Interviewer: A lone methionine sits among the leucines, glutamines and charged residues of this site on RimM, a 16S rRNA processing protein from Bacillota.

The target sequence is: MDKITIIRRIKVKAIVTERLKQELVQQIQEGIKKMEMELSFLEQRNKKALTELTLKASPQVQAVREQFEWEKKKREEGKATLLEQLKKINVLEEGQEVLQGEVEGPVEIKLGDSWDGVLDKEIVIKDGVVVNIR

The starting design, a 66-residue minibinder, is: DAERRFLRLLYFQFSLYAEESGDDDDDDEFSESMREAIRYAERLLRDGEDPADVSVKAVAYLLELR

Here is the predicted structure of the unmutated complex.
Amino acid sequence: MDKITIIRRIKVKAIVTERLKQELVQQIQEGIKKMEMELSFLEQRNKKALTELTLKASPQVQAVREQFEWEKKKREEGKATLLEQLKKINVLEEGQEVLQGEVEGPVEIKLGDSWDGVLDKEIVIKDGVVVNIR
Amino acid sequence: DAERRFLRLLYFQFSLYAEESGDDDDDDEFSESMREAIRYAERLLRDGEDPADVSVKAVAYLLELR
């Protein structure tokens, strides 16, 4: 029987539950707290470094200031992204499906297979259990 | 198992970000940038970094790839 094997990426979606929302919120809040701590450390270290370079009349003062502002801006942007994600999670409806990942693997195509059935597979998970394959 | 749960939730974070950017058809739902950011996160976890630090660094890495 003639067959061919191809590689497919298959989407994994999760059903939104209160448990899932709480896990994601906790993970994001931990990230936000970490970024807040890093911003505090950057501020303290940068202030000390700029004071020392200014007292020495160092020509590097401006470059150090610019690097600090770039590092600060990147972390502030990351924090804003995480805060926006918290808002999106809070409005997700229970029972809604959200993308959780993908898996990749071989799939065999044989004469007689339904072409649409080969192309349109997804895996749906609810609280760690596969509940649908479509 | 805690590591797999973390990465699963990190995929959620990336997906929410990607949907924010793409409006018409969810194209590139799993873009190469997202895959590279996940591989980066996996490497950091393997090196023993704290997951909270990994999350922050992975998001920053994804933003730089875009």

How is each swap in the binder judged?

Designer: Every structure and outcome is computed, with effects judged by how a structure prediction model scores the interface and nothing measured in a lab. Each trial modifies the best design so far, the incumbent, and is compared with it.

Interviewer: What does valine 56 to glutamate do, in helix 3?

Designer: The starting design has no reliable pose, so the valine has no assignable partners. Predicted affinity is lower with the swap. The variant cannot be placed reliably either, so contacts offer no explanation.

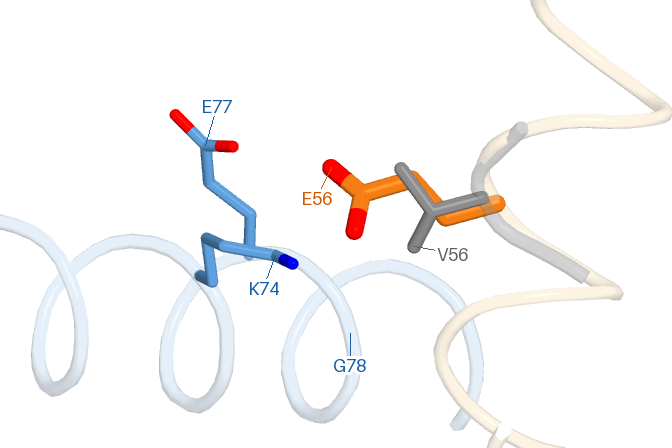
Valine 56 to glutamate is overlaid near target Lys74, Glu77 and Gly78, with the old side chain gray, the new one orange and target residues blue. Here and below, any dashes link polar atoms that lie close in one sampled model; the text follows the consensus of the predictions, so the two can differ.

Interviewer: How about arginine 5 to histidine, leucine 9 to isoleucine and leucine 16 to serine together?

Designer: All lie in helix 1, their contacts unknown. The combination is inferior by the score. Its placement stays uncertain, and no single swap can be blamed.

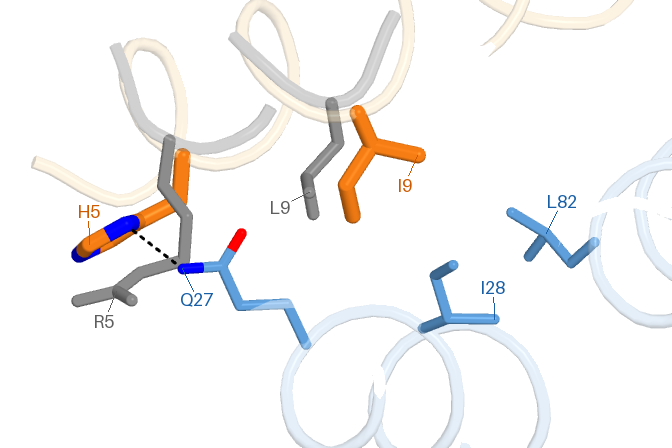
Leucine 9 to isoleucine and arginine 5 to histidine are overlaid near target Gln27, Ile28 and Leu82.

Interviewer: And leucine 16 to valine alone?

Designer: The leucine's partners are still undefined, and predicted binding is weaker after the swap. Valine is shorter and less suited to a helix, which might matter, but there is no dependable pose to check.

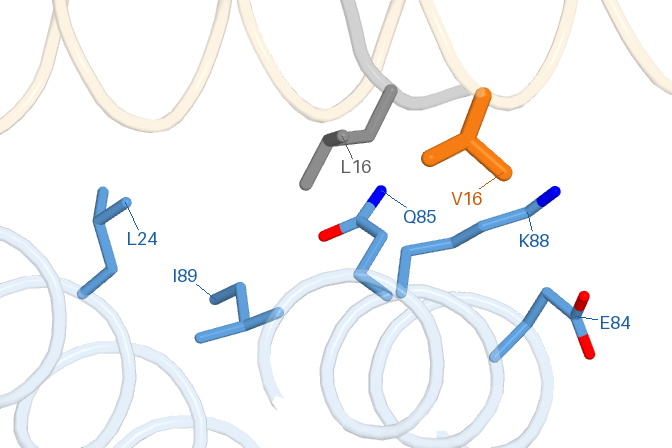
Leucine 16 to valine appears with target Leu24, Gln85, Lys88 and Ile89.

Interviewer: What about glutamine 13 to tyrosine?

Designer: This helix 1 glutamine also lacks established contacts. The swap is predicted to be deleterious, for reasons the unsettled pose cannot reveal. The starting design remains the incumbent.

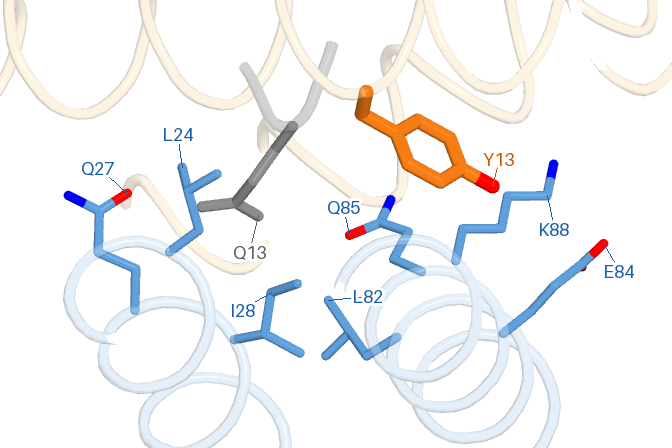
Glutamine 13 to tyrosine is drawn with target Gln27, Ile28 and Gln85.

Interviewer: What happens with phenylalanine 12 to methionine?

Designer: The ring sits in helix 1, with no partners that can be trusted. With methionine, predicted affinity is far higher, and this becomes the incumbent. A well-defined pose emerges, with binder Met12 nestled against target Leu20, Val98 and Gln100, where a helix meets a strand. A flexible hydrophobic chain probably fits that junction better than a rigid ring.

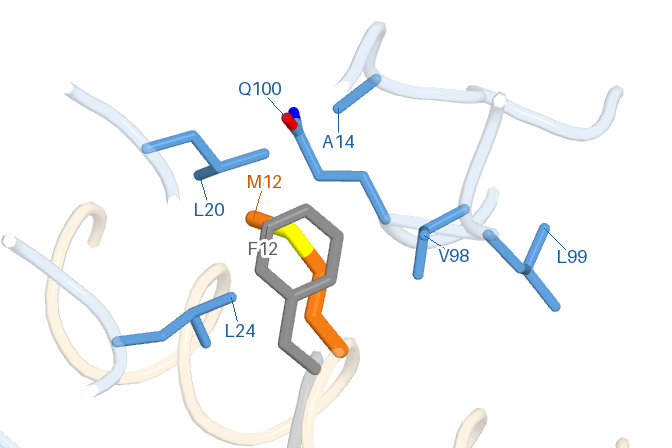
Phenylalanine 12 to methionine is shown among target Leu20, Val98 and Gln100.

Interviewer: With Met12 in the binder, what does alanine 52 to proline do?

Designer: The alanine, in helix 3, rests against target Lys34. Predicted binding is far weaker with proline, and the pose becomes uncertain. Proline restricts the backbone and lacks an amide hydrogen, so it may distort this part of the helix or crowd the target.

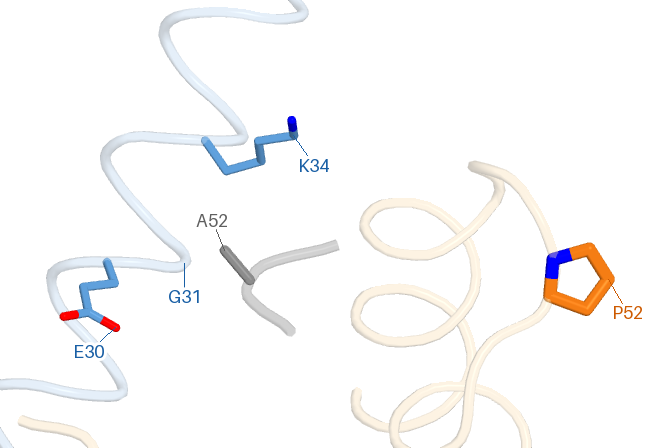
Alanine 52 to proline is overlaid beside target Glu30, Gly31 and Lys34.

Interviewer: And serine 55 to alanine, in the same helix?

Designer: The serine has no lasting contact with the target. The swap is predicted to be neutral and is not kept. Alanine makes no consistent contact either, so the hydroxyl seems unimportant to the interface.

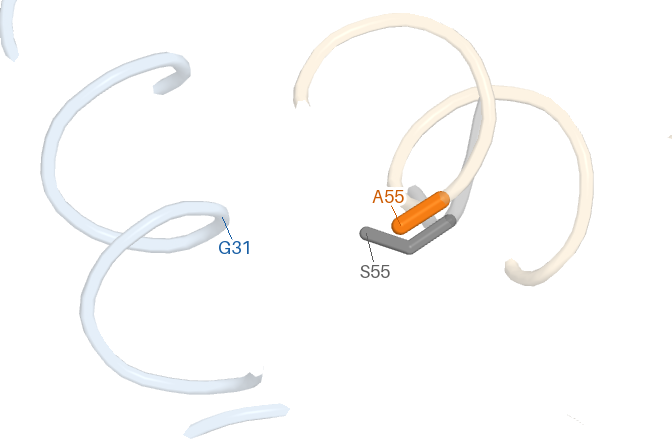
Serine 55 to alanine appears with target Gly31.

Interviewer: What about leucine 16 to tryptophan?

Designer: The leucine lies against target Lys88 and Ile89. Predicted affinity decreases. Tryptophan keeps those partners and adds target Gln85, but the binder shifts, and the salt bridge to target Glu23 passes from binder Arg5 to Arg8. The bulky ring probably pushes helix 1 into a less favorable position.

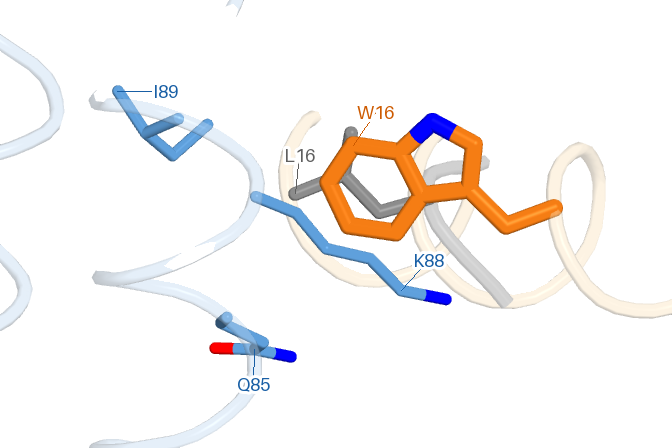
Leucine 16 to tryptophan is drawn beside target Gln85, Lys88 and Ile89.

Interviewer: How does glutamine 13 to valine fare?

Designer: The glutamine hydrogen-bonds to target Gln27 and Gln85 and touches Ile28. Predicted affinity is about the same, so the incumbent stands. Valine only leans on target Gln85. Elsewhere, binder Tyr17 gains contact with target Lys88, while binder Asp53 loses its salt bridge to target Lys34. Such gains and losses may cancel.

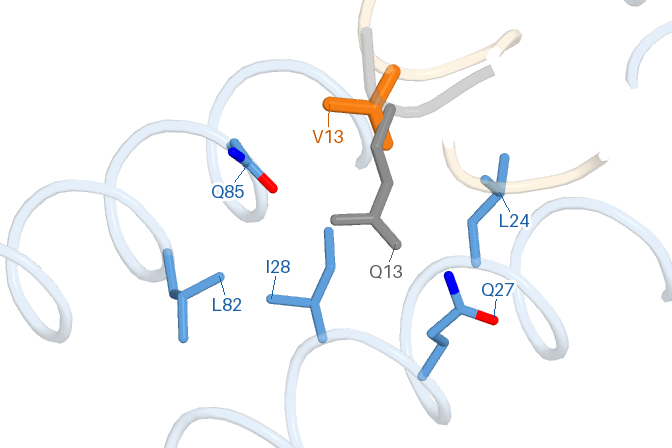
Glutamine 13 to valine is shown with target Gln27, Ile28 and Gln85.

Interviewer: And tyrosine 11 to phenylalanine?

Designer: This helix 1 tyrosine lies along the target strand at Leu99, Gln100 and Gly101. Predicted binding is essentially unchanged, and tyrosine stays. Phenylalanine covers the same residues, suggesting that the ring does the packing and the hydroxyl is dispensable.

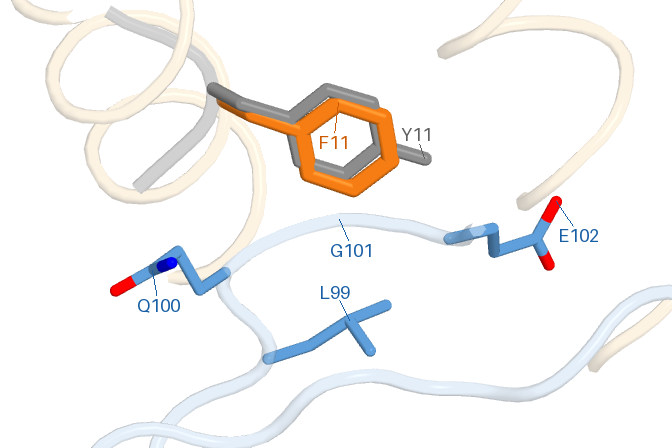
Tyrosine 11 to phenylalanine appears alongside target Leu99, Gln100 and Gly101.

Interviewer: What does arginine 5 to leucine do?

Designer: The arginine lies against target Glu23 and forms a salt bridge with it. Leucine is inferior by the score. It only grazes that glutamate, and the loss of both reach and positive charge is the likely cost.

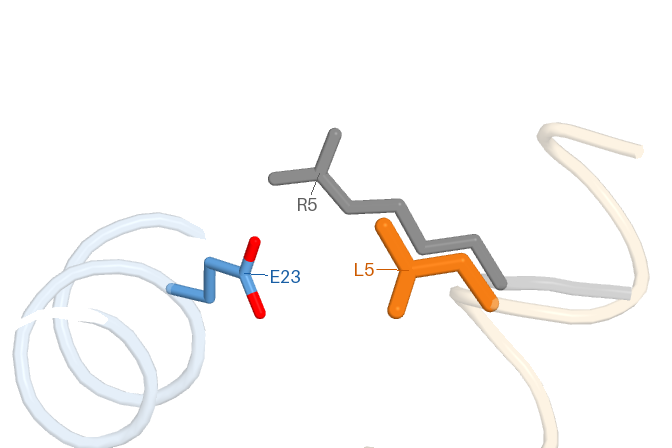
Arginine 5 to leucine is drawn with target Glu23.

Interviewer: How about leucine 9 to asparagine?

Designer: The leucine contacts target Glu23, Leu24 and Gln27. The variant is about level by the score and is not adopted. Asparagine still meets target Leu24 and adds a hydrogen bond to Gln27, which may offset binder Arg5 losing its salt bridge.

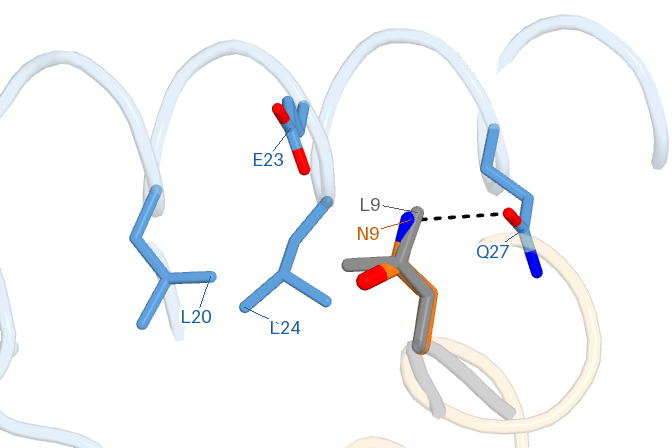
Leucine 9 to asparagine is shown among target Glu23, Leu24 and Gln27.

Interviewer: What if leucine 16 to tryptophan, serine 31 to arginine and alanine 52 to proline come together?

Designer: The leucine meets target Lys88 and Ile89, the serine in helix 2 brushes target Glu102, and the alanine touches target Lys34. Predicted affinity is far lower, and no reliable pose remains. Proline alone had a similar effect, making it the likeliest cause; the arginine cannot be judged here.

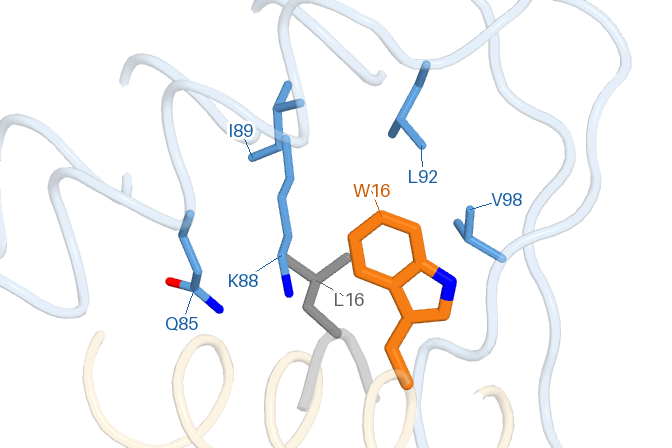
Leucine 16 to tryptophan appears with target Gln85, Lys88, Ile89 and Leu92.

Interviewer: And serine 31 to arginine with aspartate 53 to serine and lysine 57 to glutamate?

Designer: Binder Ser31 skims target Glu102. In helix 3, binder Asp53 pairs with target Lys34 but sits near the like charge of target Glu38, while binder Lys57 has no regular partner. Predicted binding is far stronger, and all three swaps enter the incumbent.

Binder Arg31 forms a salt bridge with target Glu102 and lies against Leu99, despite the target's positive Lys11 nearby. Binder Ser53 hydrogen-bonds to target Glu38, and Glu57 of the binder stays unengaged. Binder Asp50 and Val56 also gain contact with target Lys34 and Gly78, respectively. Better charge matching is a plausible reason, though no swap is isolated.

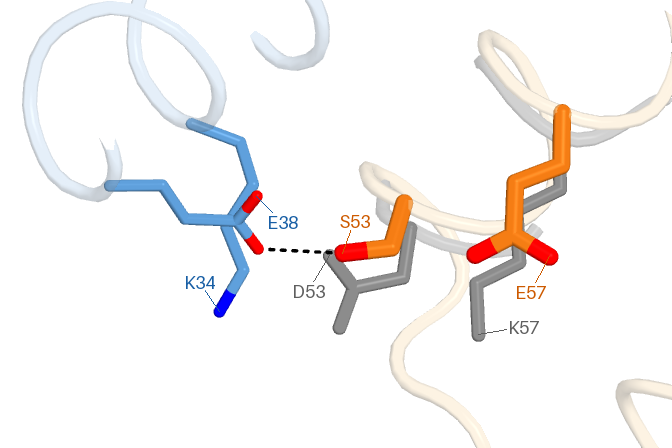
Aspartate 53 to serine and lysine 57 to glutamate are drawn with target Lys34 and Glu38.

Interviewer: On this incumbent, what does alanine 52 to proline do?

Designer: The alanine still touches target Lys34. The swap is predicted to be strongly deleterious, and the binder again loses its defined placement. The changed surroundings apparently cannot make up for proline's constraints.

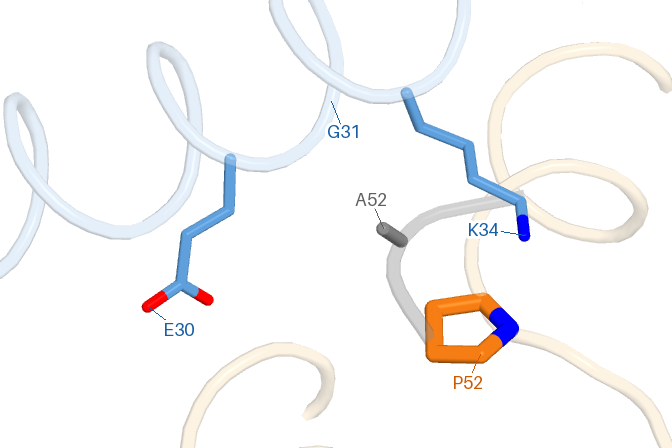
Alanine 52 to proline is superimposed near target Glu30, Gly31 and Lys34.

Interviewer: What about leucine 16 to tryptophan, aspartate 25 to valine and valine 56 to isoleucine?

Designer: The leucine now contacts target Ile89 and Leu92, and the aspartate, in a loop, just reaches target Leu99. Binder Val56 fits among target Gly31, Gly78, Leu82 and that lone methionine, Met35. Predicted affinity decreases.

The binder moves: its Trp16 meets target Gln85, Lys88 and Ile89, its Val25 has no stable partner, and its Ile56 leaves the valine's pocket for target Glu77. Extra bulk may be responsible, but the effects are entangled.

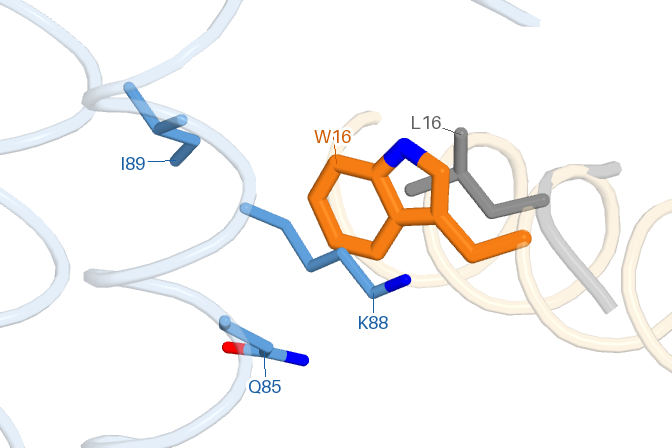
Leucine 16 to tryptophan is overlaid beside target Gln85, Lys88 and Ile89.

Interviewer: And valine 56 to isoleucine by itself?

Designer: The valine occupies that pocket of target Gly31, Met35, Gly78 and Leu82. Predicted binding is weaker. Isoleucine loses target Gly78 while keeping the others. Glycines leave a shallow hollow between the target helices, and the extra carbon may prevent close seating there.

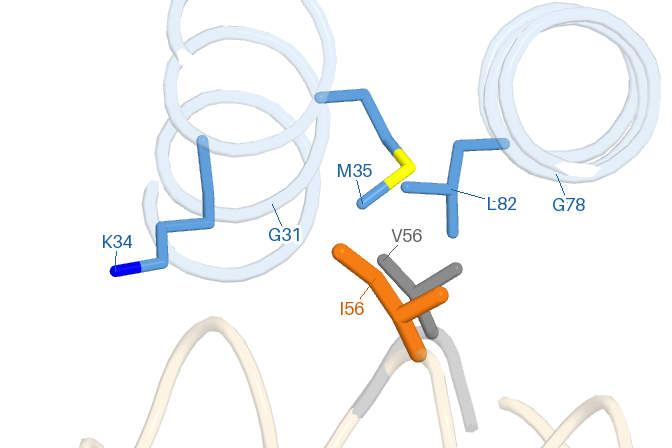
Valine 56 to isoleucine is shown among target Gly31, Met35, Gly78 and Leu82.

Interviewer: How does leucine 16 to tryptophan fare alone here?

Designer: The leucine rests on target Ile89 and Leu92. Tryptophan is far inferior by the score. It gives up target Leu92 for Gln85 and Lys88, the binder is repositioned, and binder Arg5 loses its salt bridge to target Glu23. Again the ring appears too large for helix 1 to stay in place.

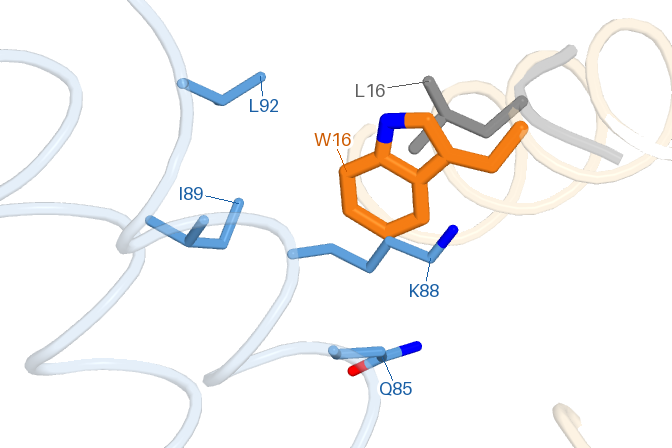
Leucine 16 to tryptophan is superimposed near target Gln85, Lys88, Ile89 and Leu92.

Interviewer: What comes of leucine 9 to alanine, serine 15 to lysine and leucine 16 to isoleucine?

Designer: Along helix 1, binder Leu9 touches target Glu23, Leu24 and Gln27, binder Ser15 hydrogen-bonds to the backbone of target Leu99, and binder Leu16 meets target Ile89 and Leu92. Predicted affinity decreases sharply.

Alanine hardly reaches target Leu24 and Gln27. Lysine lies against target Val98 and Leu99 without the hydrogen bond, while isoleucine keeps the leucine's partners and adds target Lys88. Binder Arg5 also loses its salt bridge. Thinner packing and lost polar contacts probably both contribute, though the swaps cannot be separated.

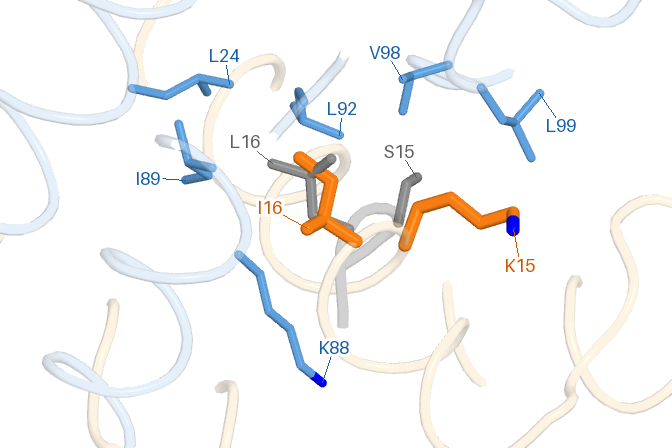
Leucine 16 to isoleucine and serine 15 to lysine appear with target Lys88, Ile89, Leu92, Val98 and Leu99.

Interviewer: Which design is best overall?

Designer: The one carrying phenylalanine 12 to methionine, serine 31 to arginine, aspartate 53 to serine and lysine 57 to glutamate. Its predicted affinity is far higher than the starting design's, and its interface is modelled with confidence.

Its sequence is: DAERRFLRLLYMQFSLYAEESGDDDDDDEFRESMREAIRYAERLLRDGEDPASVSVEAVAYLLELR

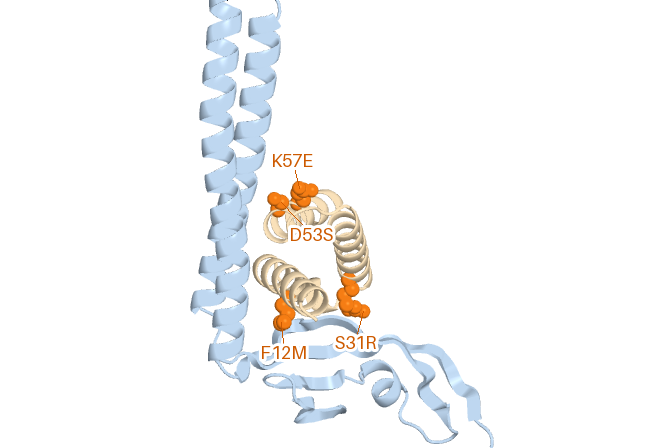
The whole final complex shows the target in pale blue and the binder in pale orange, with side chains that differ from the start as orange spheres.

Interviewer: So what does this target want from a binder?

Designer: The predictions favor moderately sized hydrophobic side chains at the core: flexible methionine at binder position 12 against target Leu20 and Val98, leucine at 16 against target Ile89 and Leu92, and valine at 56 beside target Met35. Either tyrosine or phenylalanine at binder position 11 can cover the target strand.

Around that core, they favor arginine at binder position 5 facing target Glu23. As part of a joint change, they also favor arginine at 31 near target Glu102 and uncharged serine at 53 near target Glu38. Binder Ser15 supplies a hydrogen bond to the target backbone, though its separate worth is untested. The binder tolerates asparagine at 9, valine at 13 and alanine at 55.

The predictions argue against removing the positive charge at binder position 5, placing proline at 52, and adding bulk where the fit looks close: phenylalanine at 12, tryptophan at 16 or isoleucine at 56.